HigB-2 is a bacterial toxin belonging to a toxin–antitoxin system. The site considered here runs along its N-terminal strand and includes neighbouring strands, flanking helices and the C-terminal end.

Target sequence: MLTFIELHPFATVRDKYLNDDEFAALQLYLTEHPDKGDVIPHSGGCRKLRWAIEGRGKRGGVRVIYFLRLNPGQIVLVTMYAKNVQENIDPKLLRRLKEVFENG

The starting design, and the first lead, is a 75-residue minibinder: DRFERRLREAEPELLEFLGNPLYSRLHFLFFDVDSETVRKIARQIAEVLRRNGRGGLPLRLKSNSENHVHIIEIR

Predicted structure:
């Protein structure tokens, strides 16, 4: 049994980028490869996964920002965005979001 | 099965997630678990939510039989 928690920034945009089947594919991938995303320096341990939505060609790429909880089997989905909209997110914002969630 | 007991033990953490200011949705993923067992677990989760004043939260069951995965989504 694995747990995914969507934070507001992720949930706000997820339906625009992924249908249920596409999201399940992302969840399965992160289940099998939780450390595949690149650690974002100074973010408090957030990772960035470059994900290609199947059937959308080269321009269907998204970036998924997430972190792993110390309780294994818990993955927190922070936000996502299309690669052509934004390349980077401020690590200090990500660290603050993670701190608010974990202390909250 | 084991999840029934673990859900009762994990109830405080579940309620803590649901009360978190940044929380929006929660997903439980079950691999190689039959659909009848997943439906039983979903009813148990719904009962936990109900007795804690959260009975209005929708639950969605999603399945991908090709990958033997069931997902319980709490909004």
């Amino acid at each position: 049994m694995l747990t995914f928690i969507e934070l507001h920034p992720f949930a706000t945009v997820r339906d625009k980028y992924l249908n249920d089947d596409e999201f399940a594919a992302l969840q399965l991938y992160l289940t099998e490869h939780p450390d595949k995303g690149d650690v974002i320096p100074h973010s408090g341990g957030c990772r960035k996964l470059r994900w290609a939505i199947e059937g959308r060609g080269k321009r269907g790429g998204v970036r998924v920002i997430y972190f792993l909880r110390l309780n294994p089997g818990q993955i927190v989905l922070v936000t996502m965005y299309a690669k052509n909209v934004q390349e980077n997110i401020d690590p200090k914002l990500l660290r603050r979001l993670k701190e608010v969630f974990e202390n909250g | 099965d084991r999840f029934e007991r673990r859900l009762r033990e994990a109830e405080p953490e579940l309620l803590e997630f649901l009360g978190n200011p940044l929380y929006s949705r929660l997903h439980f993923l079950f691999f190689d678990v039959d659909s009848e067992t997943v439906r039983k677990i979903a009813r148990q989760i719904a009962e936990v939510l109900r007795r804690n004043g959260r009975g209005g939260l929708p639950l969605r069951l999603k399945s991908n039989s090709e990958n033997h995965v069931h997902i319980i989504e709490i909004r």

All structures and binding effects described here are computer predictions rather than measurements. Each variant carries substitutions in the binder and is compared with the current lead.

## Variant 1: positions 3, 20, 26 and 71

With Phe3Met, Asn20Leu, Leu26Thr and Ile71Gln, the design ranks worse. In the binder's first strand, Leu26 rests against target Thr3 and Ile5, which the smaller, polar threonine only grazes. Leucine at loop position 20 cannot make asparagine's hydrogen bond to the backbone of target Phe101. The binder shifts, taking helix position 3 from target Met1 to Val100, and a new hydrogen bond from binder Gln71 to target Gln27 does not compensate. The lead is kept.

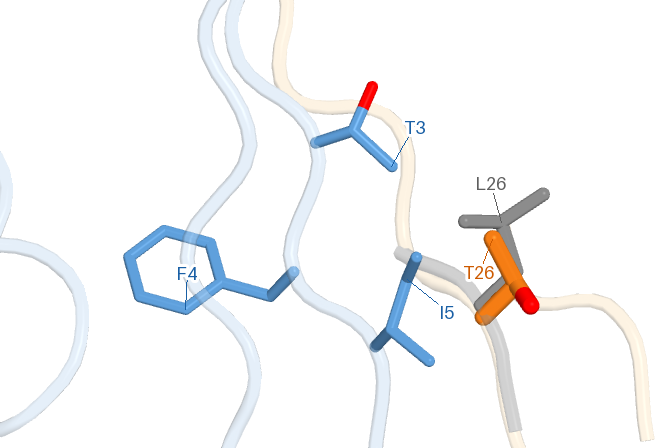
Leu26Thr beside target Thr3, Phe4 and Ile5, with the old side chain gray, the new one orange and target residues blue. The close-ups each come from a single predicted structure, whose polar contacts are dashed; the description keeps to bonds found in a majority of the models.

## Variant 2: positions 13 and 28

Glu13Lys with Phe28Trp ranks about the same, so the lead stands. In the binder's first helix, lysine forfeits glutamate's salt bridge to target Arg69 and hydrogen bond to target Gln74. In the first strand, tryptophan preserves the packing against target Met1 and Thr3 and adds a hydrogen bond to the latter. Loss and gain may cancel.

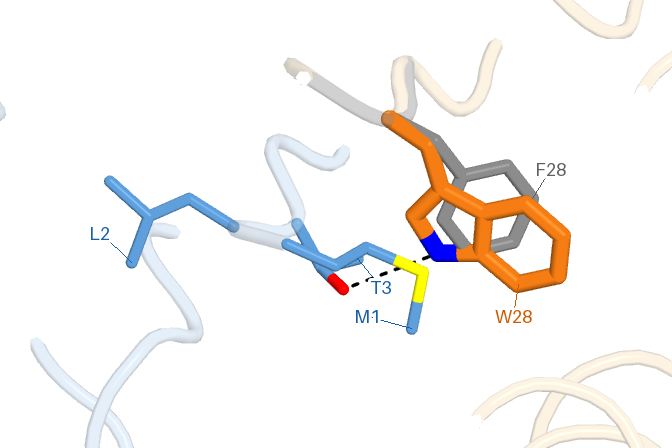
Phe28Trp beside target Met1, Leu2 and Thr3.

## Variant 3: positions 22 and 24

Leu22Phe and Ser24Lys leave the ranking essentially unchanged, and neither is retained. Loop residue Leu22 lies against target Leu97, Val100 and Phe101, whereas phenylalanine finds no lasting partner. Strand position 24 trades backbone pairing with target Glu6 for packing against target Ile5 and Phe101. The binder shifts, and new contacts with the target's C-terminal helix may offset the losses.

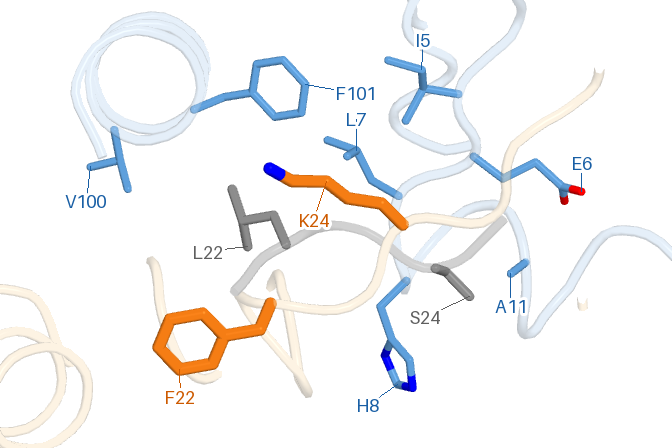
Ser24Lys and Leu22Phe near target Ile5, Glu6, His8, Val100 and Phe101.

## Variant 4: positions 3 and 20

Under Phe3Met and Asn20Arg, the modelled interface deteriorates. As in variant 1, position 3 leaves target Met1 for the region of Val100, and position 20 exchanges its hydrogen bond to target Phe101 for a backbone one to His8. Binder Glu13 loses its polar partners too. This rearrangement evidently needs no change at 26 or 71, but either substitution here could cause it. Both are dropped.

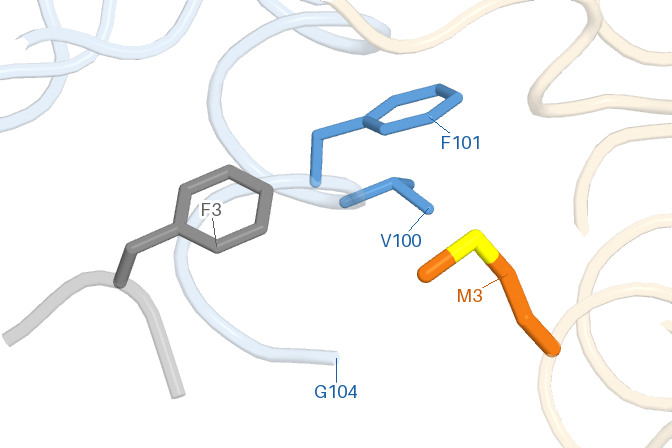
Phe3Met near target Val100, Phe101 and Gly104, with the old binder laid onto the new pose.

## Variant 5: positions 13, 24, 28 and 29

The combination of Glu13Gln, Ser24Trp, Phe28Trp and Leu29Val ranks far worse and is discarded. No reliable placement emerges, so only the old contacts offer clues. Binder Ser24 and Leu29 pair with the backbone of target Glu6 and Leu2, and Leu29 also reaches target Phe4 and Gln27. A bulky tryptophan and a shortened valine may disturb this pairing. Phe28Trp was tolerated in variant 2, making it a less likely cause.

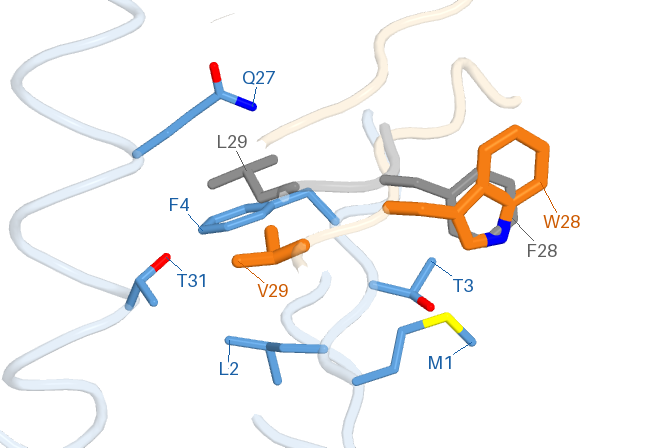
Leu29Val and Phe28Trp near target Met1, Leu2, Thr3, Phe4 and Gln27.

## Variant 6: positions 22 and 27

Leu22Val plus His27Gly also ranks far worse, and the lead holds. The variant's position on the target is uncertain. In the lead, His27 sits mid-strand, pairs with the backbone of target Phe4, lies against target Phe4 and Phe23, and hydrogen-bonds to target Glu6. Glycine removes the ring and makes the strand more flexible, a plausible cost, although the valine in the loop may contribute.

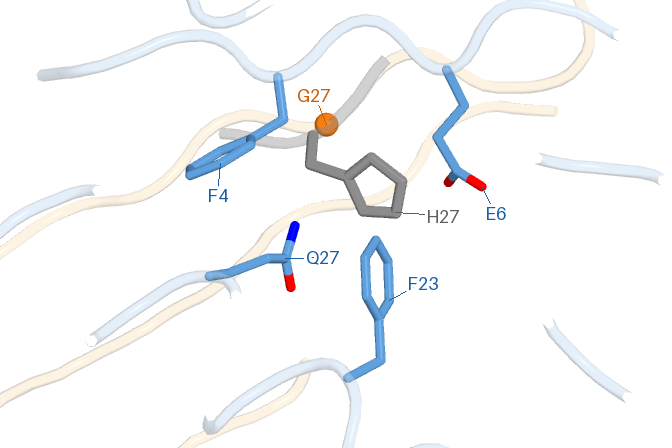
His27Gly beside target Phe4, Glu6, Phe23 and Gln27.

## Variant 7: positions 23 and 30

With Tyr23Gln and Phe30Leu, the modelled interface deteriorates sharply, and the pair is rejected. No dependable complex is predicted. Both positions lie in the binder's first strand, where Tyr23 only brushes target Ile5 and Glu6, and Phe30 meets target Met1. These modest contacts hardly explain so large an effect; the rings may also support the binder's own fold.

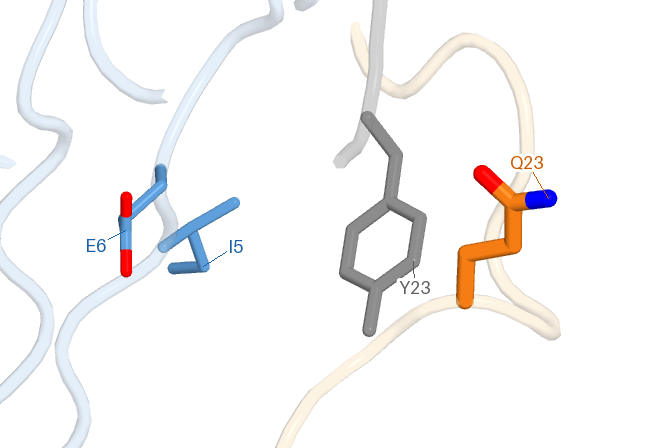
Tyr23Gln near target Ile5 and Glu6, with the variant laid onto the earlier design's pose.

## Variant 8: positions 17, 20, 22 and 26

Phe17Gln, Asn20Trp, Leu22Ile and Leu26Thr together rank far worse and are set aside. The model cannot place this binder with confidence. In the lead, helix residue Phe17 nestles among target Ile5, Arg69, Gln74 and Phe101, and the other substituted residues also meet target Ile5 or Phe101. Polar replacements at 17 and 26 probably suit this largely hydrophobic patch poorly.

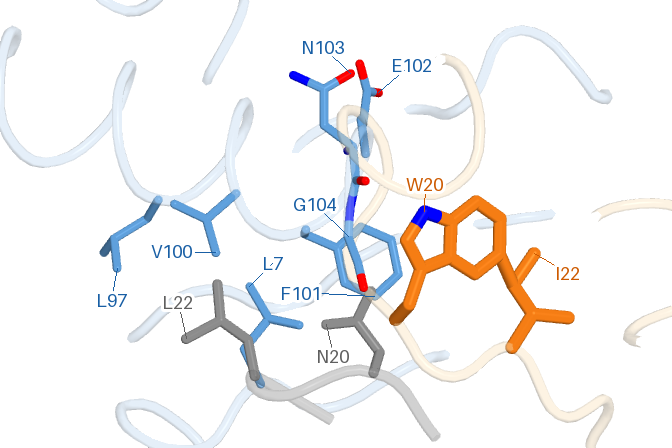
Leu22Ile and Asn20Trp near target Leu97, Val100 and Phe101, with the variant laid onto the earlier design's pose.

## Variant 9: positions 17 and 22

Phe17Gln and Leu22Ile, without the other two substitutions, again rank far worse. The docking remains uncertain, so this pair suffices for the damage. Glutamine removes an aromatic surface beside target Phe101, while isoleucine branches closer to the backbone than leucine and may strain the loop. Their effects cannot be separated, and the starting design remains the lead.

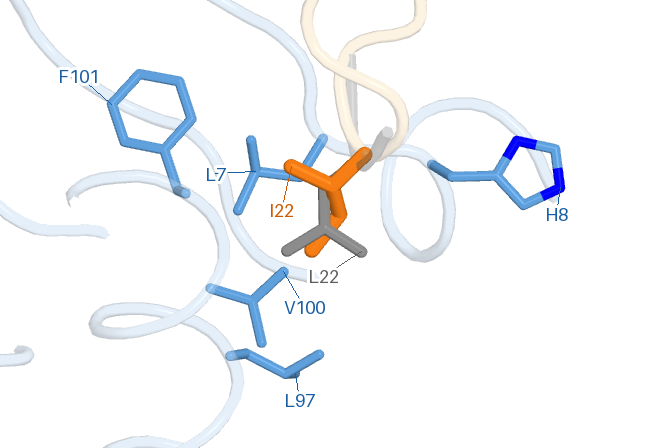
Leu22Ile near target His8, Leu97, Val100 and Phe101.

## Variant 10: positions 13, 17, 21 and 27

A variant bearing Glu13Gln, Phe17Trp, Pro21His and His27Arg ranks far worse and goes no further. Without a trustworthy complex, the explanation is tentative. Tryptophan may crowd the space beside target Ile5, losing proline may loosen the binder's loop, and arginine cannot reproduce the histidine ring's fit against target Phe4 and Phe23.

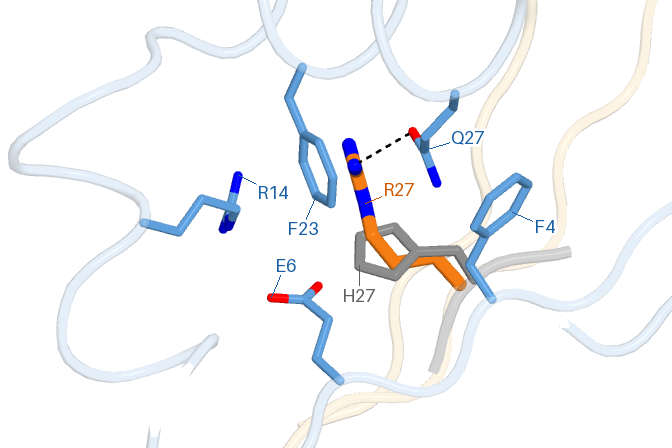
His27Arg beside target Phe4, Glu6, Arg14 and Phe23.

## Variant 11: positions 12 and 16

With Pro12Arg and Glu16Gln, the modelled interface improves, giving a new lead. Neither helix position previously held a target contact, and now Gln16 merely skims target Arg69. Removing proline may regularise the helix, since proline cannot donate a backbone hydrogen bond. Nearby, binder Tyr23 takes over from Phe17 against target Ile5 and Phe101, and binder Pro21 gains a backbone hydrogen bond to target His8. The benefit appears indirect.

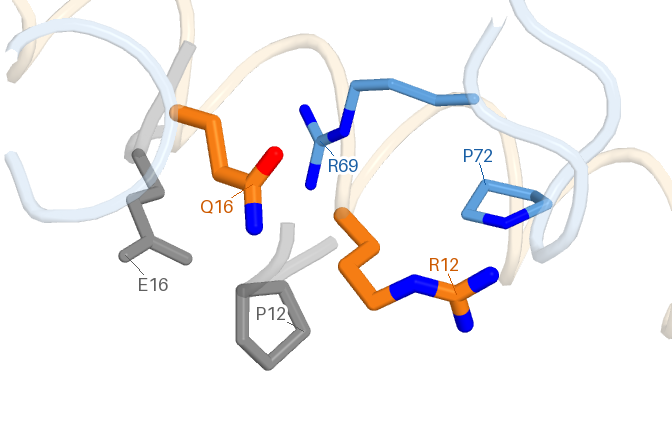
Glu16Gln and Pro12Arg near target Arg69 and Pro72.

## Variant 12: positions 13 and 73

Glu13Asp with Glu73Ser ranks better and is carried forward. The shorter aspartate keeps the hydrogen bond to target Gln74 and adds one to target Thr3. In the binder's third strand, serine gives up a salt bridge to target Arg14 but removes a negative charge close to target Glu6 and Asp20, which probably eases repulsion. Binder Gln16 also gains a hydrogen bond to target Gln74, and binder Lys62 a salt bridge to target Asp21.

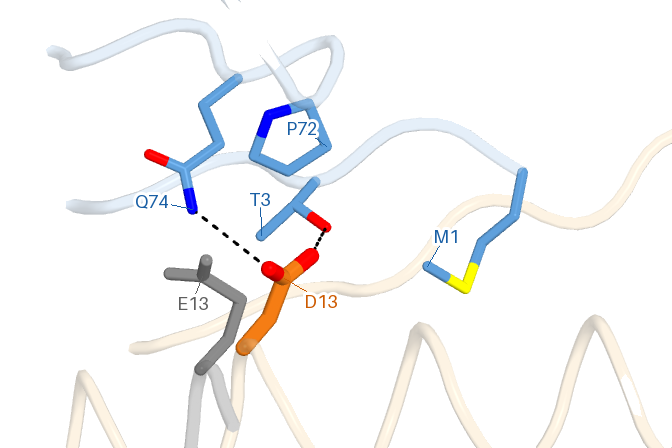
Glu13Asp near target Thr3, Pro72 and Gln74.

## Variant 13: positions 9 and 26

Glu9Pro and Leu26Ile give a design that ranks better and becomes the current lead. In the first helix, proline settles against target Met1, which glutamate scarcely reached. Isoleucine touches both Thr3 and Ile5 of the target, where leucine now met only Thr3. Like threonine, isoleucine is branched near the backbone and suits a strand, but it also supplies the hydrophobic bulk that this spot seems to favor.

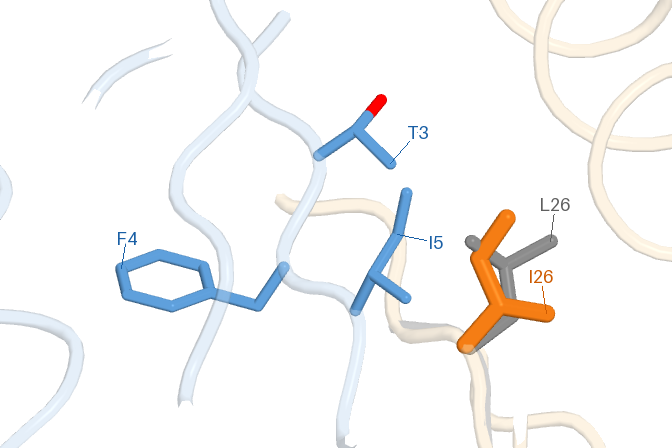
Leu26Ile beside target Thr3, Phe4 and Ile5.

## Variant 14: positions 10 and 67

Ala10Leu combined with Asn67Tyr ranks worse, and neither is adopted. Leucine reaches target Met1, but binder Pro9 loses that contact and binder Asp13 loses its packing against target Thr3 and Gln74. The larger side chain may push the helix away. Tyrosine at loop position 67 finds only asparagine's existing partner, target Leu28.

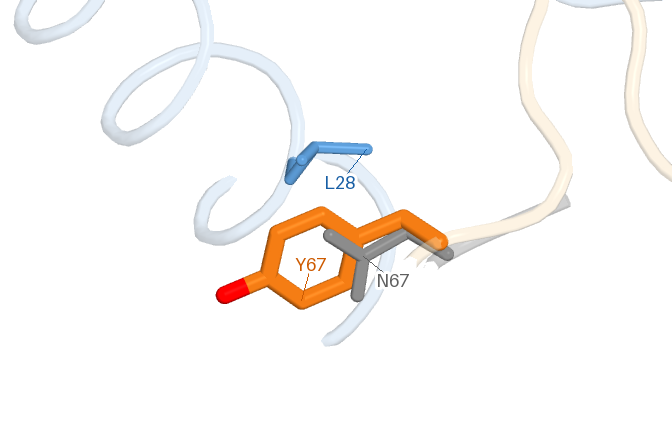
Asn67Tyr beside target Leu28.

## Variant 15: positions 25 and 62

The modelled interface deteriorates greatly with Arg25Tyr and Lys62Phe, so the lead stays. Tyrosine retains the strand's backbone pairing but loses arginine's salt bridges to target Glu6 and Asp15. In the second strand, phenylalanine lies against target Asp20, Asp21 and Ala24, without lysine's salt bridge to Asp21. Aromatic packing appears to be a poor replacement for positive charge on this acidic surface.

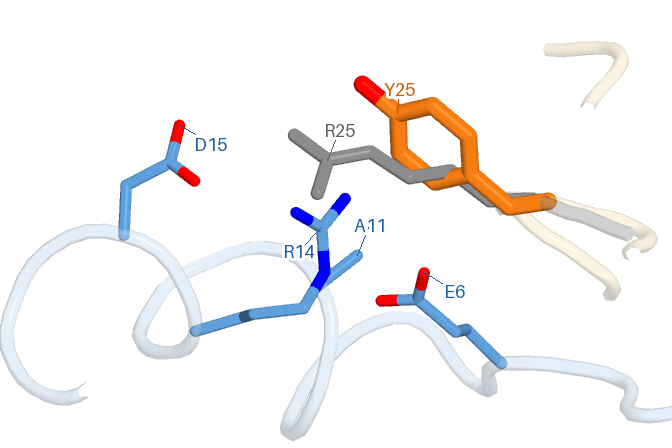
Arg25Tyr near target Glu6, Ala11, Arg14 and Asp15.

## Variant 16: positions 60 and 67

Arg60Tyr with Asn67Gln makes no clear difference to the ranking and is not kept. Second-strand position 60 loses its salt bridge to target Asp20, but also its unfavorable proximity to target Arg14. Binder Arg75 picks up the bridge, which may cushion the change. Gln67 still rests against target Leu28.

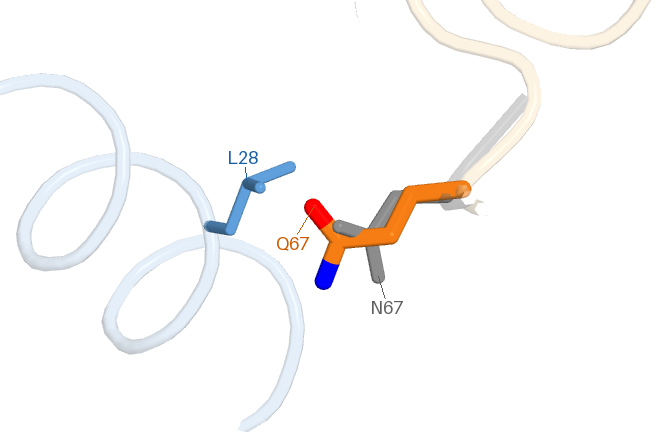
Asn67Gln beside target Leu28.

## Variant 17: positions 22, 29, 30 and 62

Leu22Ile, Leu29Met, Phe30His and Lys62Glu yield a design that ranks far worse, leaving the lead unchanged. The substituted loop and first-strand residues keep their partners, and methionine even adds target Thr31. Glutamate, however, replaces the salt bridge to target Asp21 with a like charge near target Asp20. This reversal is the clearest suspect and agrees with variant 15, although it is not isolated.

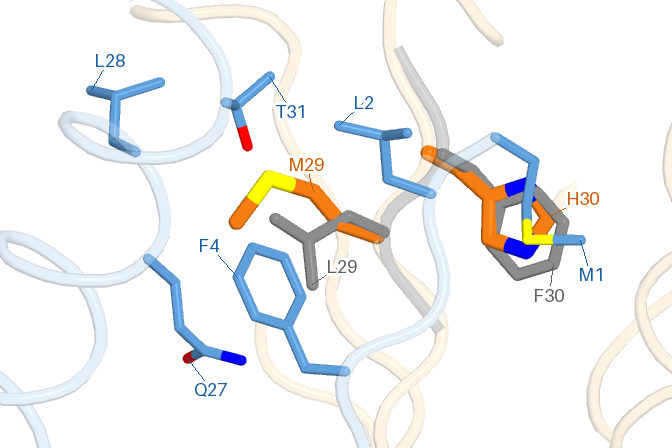
Leu29Met and Phe30His near target Met1, Leu2, Phe4, Gln27 and Thr31.

## Variant 18: positions 10, 22, 23 and 48

With Ala10Val, Leu22Ala, Tyr23Ile and Val48Thr, the design ranks better and takes the lead. Valine reaches target Met1 with less bulk than the leucine of variant 14. Isoleucine keeps the hydrophobic contact with target Ile5 and Phe101, though it loses tyrosine's contact with target Leu7 and hydrogen bond to target Arg69. Alanine largely withdraws from target Val100 and Phe101, suggesting that position 22 need not be large. Position 48, in the second helix, makes no lasting target contact. The contacts do not fully explain the gain.

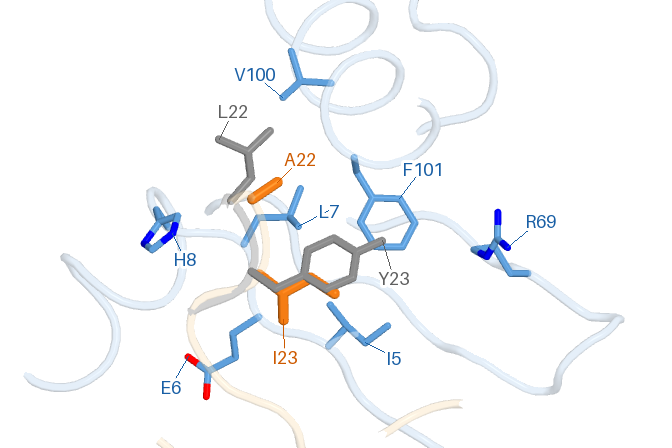
Tyr23Ile and Leu22Ala near target Ile5, Leu7, Arg69, Val100 and Phe101.

## The resulting design

Variant 18 is the best design overall. It combines the substitutions of variants 11, 12, 13 and 18, ranks far better than the start, and has a confidently predicted interface.

Final sequence: DRFERRLRPVERDLLQFLGNPAISRIHFLFFDVDSETVRKIARQIAETLRRNGRGGLPLRLKSNSENHVHIISIR

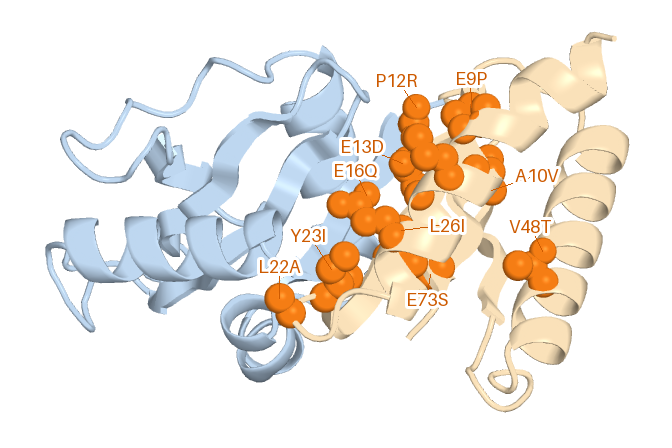
The whole final complex, with the target pale blue, the binder pale orange and side chains that differ from the start as orange spheres.

## What the target favors

The predictions favor a binder strand that pairs, through positions 24, 25, 27 and 29, with the backbone of target Leu2, Phe4 and Glu6. Its preferred side chains are isoleucines at 23 and 26 against target Ile5, histidine at 27 between target Phe4, Glu6 and Phe23, leucine at 29, and aromatic rings at 28 and 30 beside target Met1.

Around this strand, the models favor positive charge at binder positions 25 and 62, facing target Glu6, Asp15 and Asp21. In the first helix, compact nonpolar residues at 9 and 10 suit target Met1, while Asp13 and Gln16 hydrogen-bond to target Gln74. Binder Asn20 adds a hydrogen bond to the backbone of target Phe101.

The predictions argue against negative charge at binder positions 62 and 73, proline at 12, polar residues at 23 and 26, valine or isoleucine at 22, and replacing Phe17 or His27. Because every variant changes several residues, these preferences remain inferences from combined substitutions.